The starting design is an 85-residue helical minibinder that lies against an effector-binding domain-containing protein from Alphaproteobacteria.

Target: MTEYKMVTVEPAAYLYEERTCSMDPKCISEAMGSAFQSVASFIADKEITSAGNPLAVYVTFDPDKMPFRAGFVVSEEDARKAKGDVKCDVLPDGDVLNFVHRGPYAMLRDSYVAMMKHLEVKGMSVGMPSWEIYLNDPSTVASEADLETDVYVTVA

Starting design: MLYFLQEAMKIFDGEDAKAARKVLKESKLPHYFKFLAALASFRLGEDAEEVKERIRRLLKEVPEEDKDFRRLLEKAIEEIEKRAQ

Modelled complex:
Amino acid sequence: MTEYKMVTVEPAAYLYEERTCSMDPKCISEAMGSAFQSVASFIADKEITSAGNPLAVYVTFDPDKMPFRAGFVVSEEDARKAKGDVKCDVLPDGDVLNFVHRGPYAMLRDSYVAMMKHLEVKGMSVGMPSWEIYLNDPSTVASEADLETDVYVTVA
Amino acid sequence: MLYFLQEAMKIFDGEDAKAARKVLKESKLPHYFKFLAALASFRLGEDAEEVKERIRRLLKEVPEEDKDFRRLLEKAIEEIEKRAQ
């Protein structure tokens, strides 16, 4: 049972690479995997130790293409080590909508639809940026049902 | 990710789909997401009358001068009605 809650978040710096892909799930999965792998290699090369869970950040929305940022939250100090294709930015602080999606990534759409209906009842709507933090590794769970995705959405 | 909602645009086809994407690209973000959420809800099985009412409420929020977006919302109501018959 998904709980939707307004939370106050602190600013968080992150390192990322941007990708743009089609809406095809395979293209999305491959582009995210490629970007995470590239940023993880950069982090290892720079001996950065402050990196947390992987995240995806959506700062713009295009009806035809899916631009996204894939990377890791890091300390402010380590964010300043960004170079080349690896960029840094800061997640917004303040009040955002949060929920944890438990289950396969393919079912995220159902959770987002329910969340948006919940917000509409309250006279609110989603905005940008939004971001997802992947709390456990698909390779380490016994089932996709055990996956946990921590979702944050700007509201208006 | 909110991009999952884009599949809901399949309610439109052909030239209607092209027109819809253009209008959505030019529209304000909150109205755009409210519209996509309603369409996605319909594709996931929400009652057609409830979805049409959500779109009608959105029509009241959209400025009169935004004629293209208002026309898109009206077209969506028509497409939902056809599929509910």

The binder's N-terminus and helix 1 sit among hydrophobic target residues, including Y58, M66 and Y112. Helix 3 covers target F61, V113 and M116, while the following loop and helix 4 form salt bridges with target K117 and E120. All structures and binding effects here are model predictions, so experiments might show otherwise.

## Trial 1: R54H

Binder R54, in helix 4, forms a salt bridge with target E120. Is the R54H variant predicted to bind more tightly than the starting design?

No, predicted binding is weaker. The variant cannot be placed reliably on the target, but a shorter, mostly neutral histidine would plausibly give up the salt bridge.

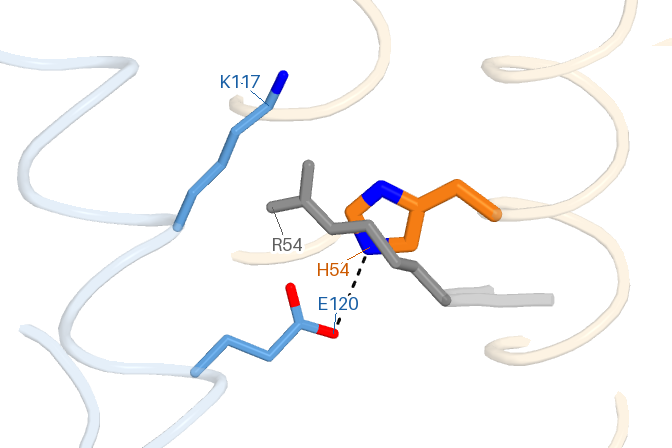
R54H near target K117 and E120, with the old side chain gray, the new one orange and target residues blue. In every panel, a dashed line is a polar contact in that particular model; the text counts only contacts that most of the models share.

## Trial 2: L2F

Binder L2, in helix 1, rests against target Y112. Is L2F likely to gain or lose affinity?

Likely neither; predicted affinity holds. The phenylalanine reaches target F61, V126 and M128 instead, apparently trading one hydrophobic patch for another. Leucine stays.

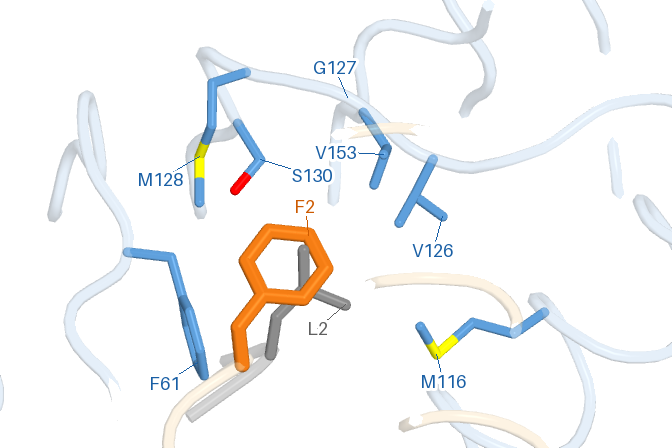
L2F with target F61, V126 and M128.

## Trial 3: E46Y

Binder E46, in the loop after helix 3, pairs with the charge of target K117. What is the binding outcome of E46Y?

Computed binding is essentially unchanged. The tyrosine lies against target V113 and K117, which may compensate for the lost salt bridge. The mutation is not kept.

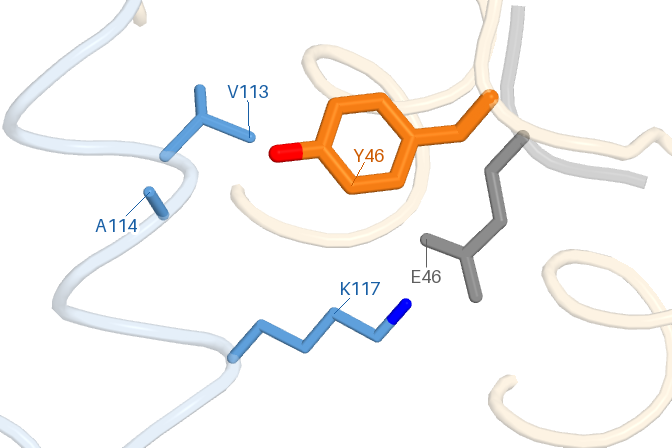
E46Y with target V113, A114 and K117.

## Trial 4: L5A

Binder L5, in helix 1, touches target M116. Does L5A enhance binding?

No, modelled binding is about the same. The binder shifts, bringing A5 to target F61 and binder L2 to target I28, Y58 and F68. Losses elsewhere, including the salt bridge from binder E50 to target K117, may cancel these gains.

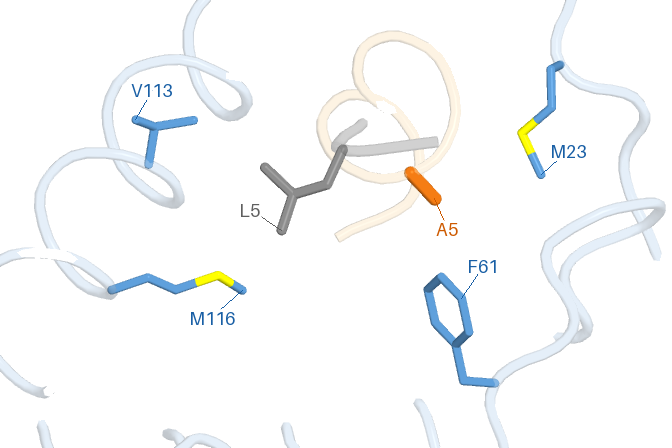
L5A with target F61 and M116.

## Trial 5: A37D

Binder A37, in helix 3, sits against target M116. Would the A37D variant bind less well than the starting design?

Yes, it is expected to bind less well, and no dependable bound arrangement emerges. Burying a negative charge beside a methionine is a likely cost.

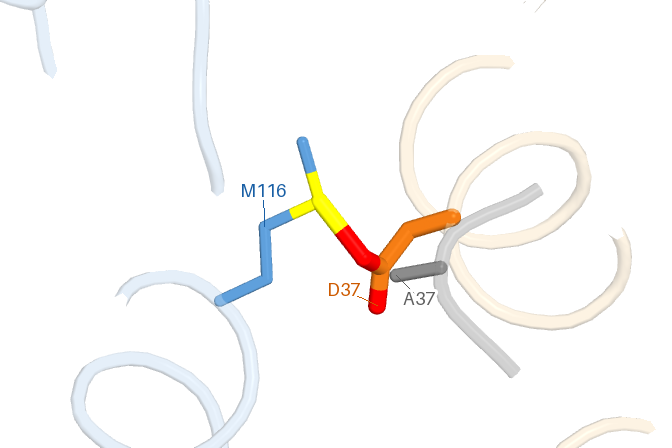
A37D with target M116.

## Trial 6: L5I

The starting design is still the best design so far, with its L5 against target M116. How does L5I change affinity?

It probably raises it greatly, and L5I is carried forward. The binder shifts: I5 meets target F61 and M66, and binder L2 settles against target I28, Y58 and F68. That hydrophobic seat may help, but L5A gives L2 the same partners without benefit. Isoleucine's branch next to the backbone may be what suits the new arrangement.

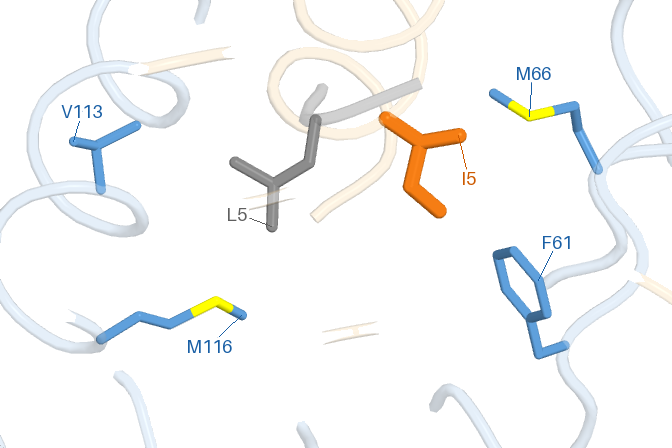
L5I with target F61, M66 and M116.

## Trial 7: I5T

Binder I5 now contacts target F61 and M66. Does the I5T variant bind more tightly than the best design so far?

No, predicted binding is essentially unchanged, although threonine only grazes target M23 and M66. Threonine and isoleucine both branch at the beta carbon, suggesting that shape matters more here than hydrophobic contact. Isoleucine stays.

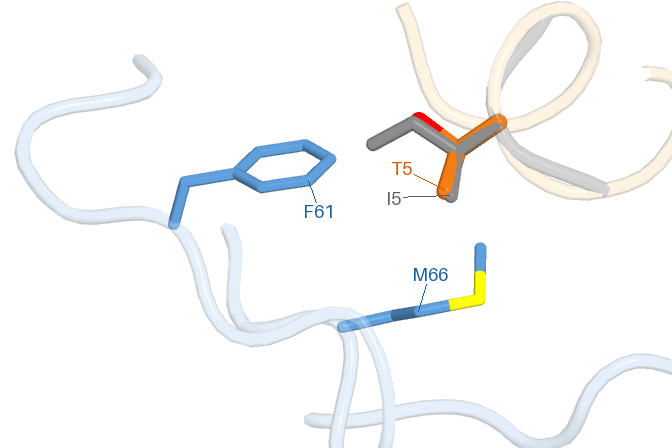
I5T with target F61 and M66.

## Trial 8: L2R

Binder L2 nestles among target I28, Y58, M66 and F68. Is L2R likely to gain or lose affinity?

It is likely to lose a great deal. Arginine still touches target I28 and M66 but leaves the aromatic rings. Its charge is probably poorly accommodated in such nonpolar surroundings.

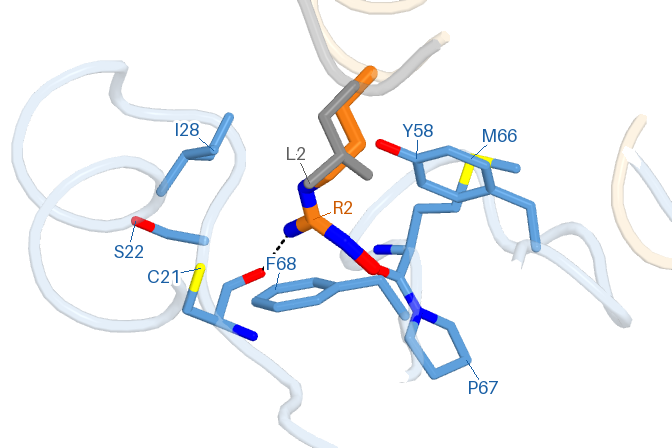
L2R with target I28, Y58, M66 and F68.

## Trial 9: A40R

Binder A40, in helix 3, just brushes target V113. What does A40R do to binding?

Predicted binding is severely impaired, and the variant has no convincing placement. There may be too little room for arginine, and nearby target R109 could repel it.

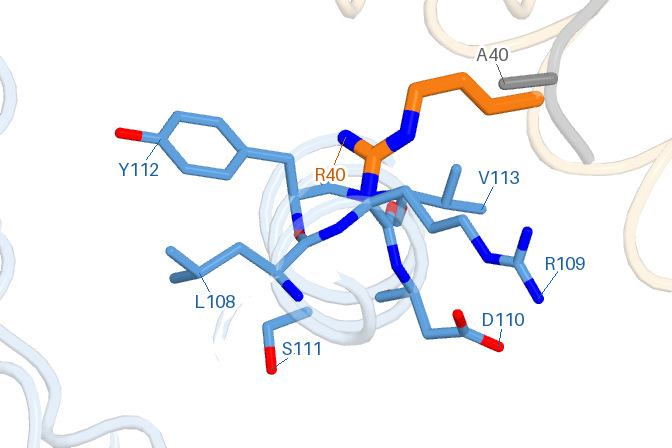
A40R laid onto the earlier design's pose, with target R109, D110 and V113.

## Trial 10: E46D

Binder E46 still forms its salt bridge with target K117. Does E46D enhance binding?

No, computed binding is practically unaltered. Aspartate keeps the salt bridge, so the loop seems to tolerate a shorter acid. Glutamate stays.

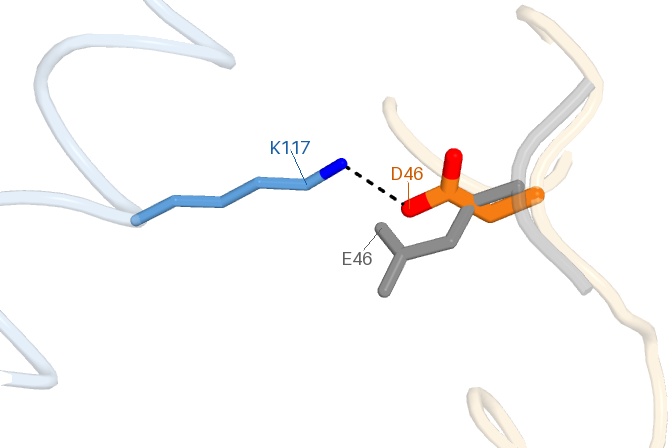
E46D with target K117.

## Trial 11: S41I

Binder S41, in helix 3, makes only glancing contact with target V113. Would the S41I variant bind less well than the best design so far?

Yes, less well, according to the prediction. Isoleucine presses against target V113 and K117, so its contacts alone do not explain the loss. Its bulk may disturb how the helix sits.

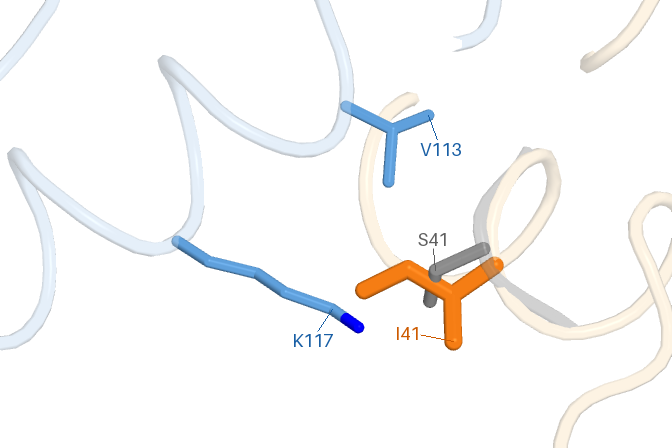
S41I with target V113 and K117.

## Trial 12: A37N

The methyl group of binder A37 lies against target M116. How does A37N change affinity?

It probably raises it, and A37N joins L5I. Asparagine reaches target V113 as well as M116, while binder I5 moves to target P63. A larger neutral side chain may fill this space better. The similarly sized aspartate lowers predicted binding in the starting design, which points to its charge as the problem.

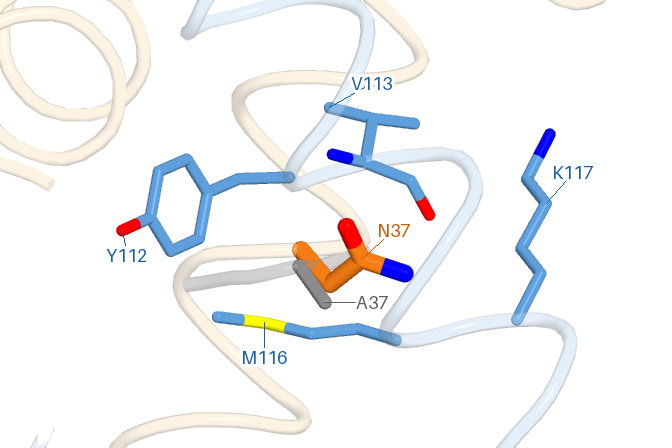
A37N with target V113 and M116.

## Trial 13: L44V

Binder L44, in helix 3, lies across target R109, D110 and V113. Does the L44V variant bind more tightly than the best design so far?

No, modelled binding is weaker. Valine scarcely reaches target D110 and V113, and binder N37 loses touch with target V113. Leucine's length seems necessary to span the gap.

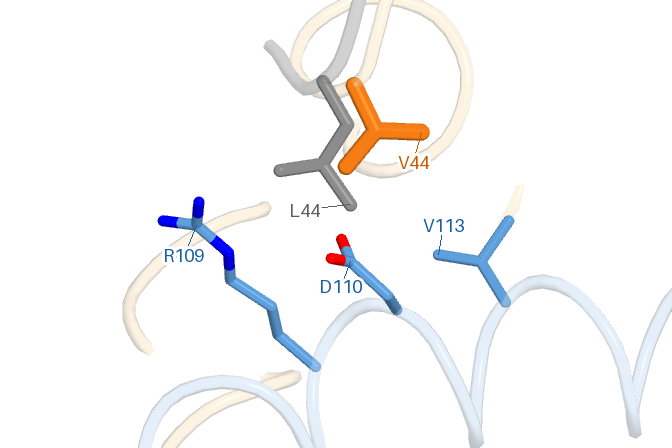
L44V with target R109, D110 and V113.

## Trial 14: E46I

Binder E46 remains paired with target K117. Is E46I likely to gain or lose affinity?

A large loss is predicted. The binder shifts, I46 meets target E120, and binder M1 loses its contacts with target Y58 and F61 and its backbone hydrogen bond to target E132. Since tyrosine is tolerated here in the starting design, the missing charge is unlikely to be the whole cause. A beta-branched residue may distort the loop.

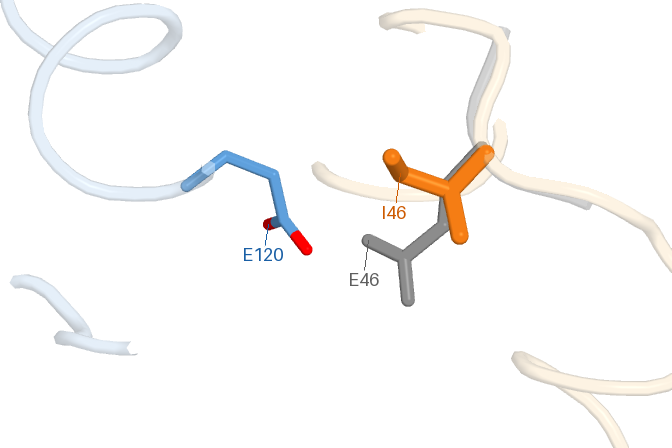
E46I with target E120, the old binder laid onto the new pose.

## Trial 15: F4M

Binder F4, in helix 1, fits against target Y112, V113 and M116. What is the binding outcome of F4M?

Predicted binding is impaired. Methionine keeps target Y112 and M116 but exchanges V113 for R109. A flexible chain probably fills this surface less well than a rigid ring.

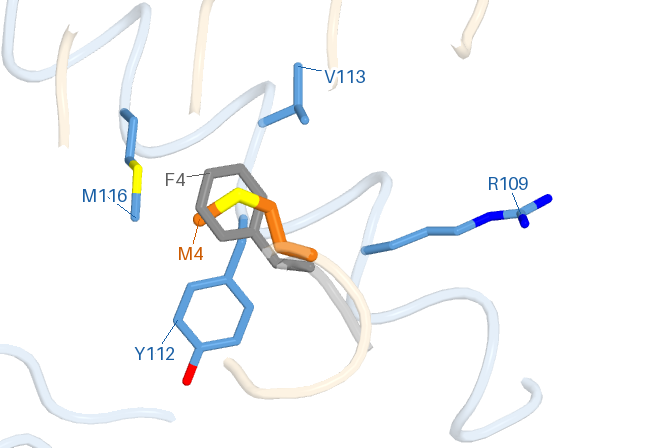
F4M with target R109, Y112, V113 and M116.

## Trial 16: N37H

Binder N37 touches target V113 and M116. Does N37H enhance binding?

No, expected binding is about the same. Histidine keeps those partners, reaches target K117 and hydrogen-bonds to the backbone of target V113. Binder E46 loses its salt bridge, perhaps offsetting the gains. Asparagine stays.

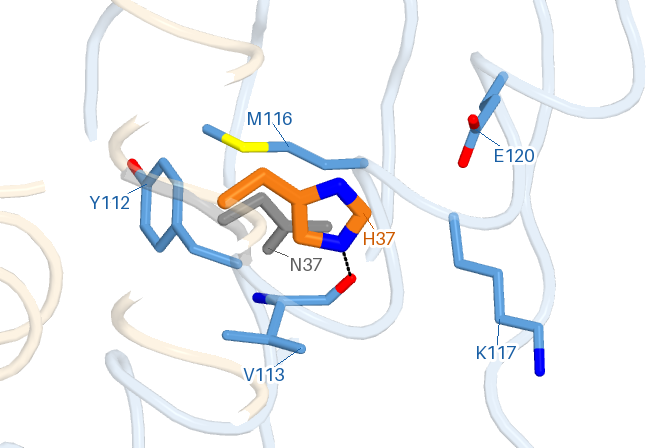
N37H with target V113, M116 and K117.

## Trial 17: M1Y

Binder M1 lies among target Y58, F61 and Y112, and its backbone hydrogen-bonds to target E132. Would the M1Y variant bind less well than the best design so far?

Yes, it is predicted to bind far less well. Tyrosine contacts target Y58, Y112, M128 and S130, but the hydrogen bond to E132 is gone. The stiff ring may keep the N-terminus from seating as it does with methionine.

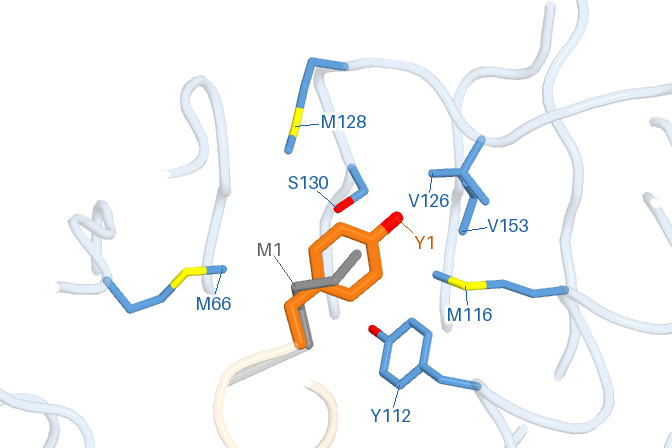
M1Y with target Y112, M128 and S130.

## Trial 18: Y32A

Binder Y32, in helix 3, leans on target F61 and P63. How does Y32A change affinity?

It probably raises it, and Y32A is kept. Alanine retains only target F61. Binder M1 leaves F61 but gains target M128 and a backbone hydrogen bond to target Y112, while binder I5 returns to target M66. Removing the large ring may let the N-terminus settle more snugly.

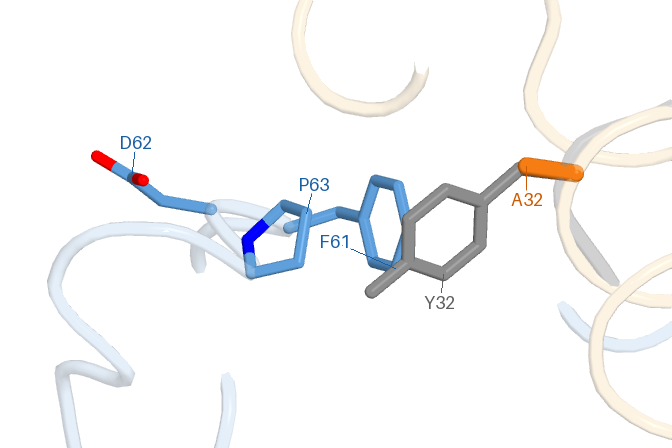
Y32A with target F61, D62 and P63.

## The final design

The best design overall is L5I+Y32A+A37N, predicted to bind far better than the start, with a confidently modelled interface.

Final design: MLYFIQEAMKIFDGEDAKAARKVLKESKLPHAFKFLNALASFRLGEDAEEVKERIRRLLKEVPEEDKDFRRLLEKAIEEIEKRAQ

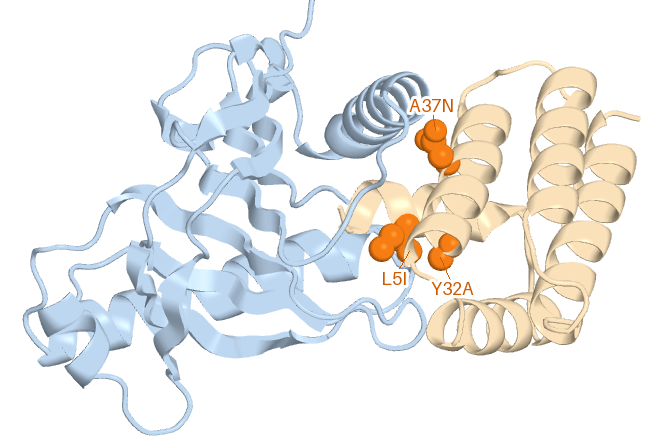
The final complex, with the target pale blue, the binder pale orange and the side chains of L5I+Y32A+A37N as orange spheres.

## What this target wants

The predictions favor a hydrophobic anchor at the binder's N-terminus: flexible M1 beside target Y58 and Y112, its backbone bonded to target E132; nonpolar L2 among target I28, Y58, M66 and F68; and aromatic F4 against target Y112, V113 and M116. Binder position 5 does best with a beta-branched residue, either isoleucine or threonine.

Along helix 3, binder F33 and L36 cover target F61, though neither is tested by mutation. The predictions favor small side chains at binder positions 32, 40 and 41, asparagine or histidine at 37, and leucine's reach at 44. Binder position 46, near target K117, accepts either acid or tyrosine. Arginine is preferred to histidine at binder position 54 in the starting design, although its salt bridge to target E120 is absent from the final one.

The largest predicted losses come from arginine at binder position 2 or 40, tyrosine at 1 and isoleucine at 46. Aspartate at 37, isoleucine at 41, valine at 44 and methionine at 4 are also disfavored. Extra contact alone is a poor guide, since this target appears to reward side chains that let the whole binder sit well.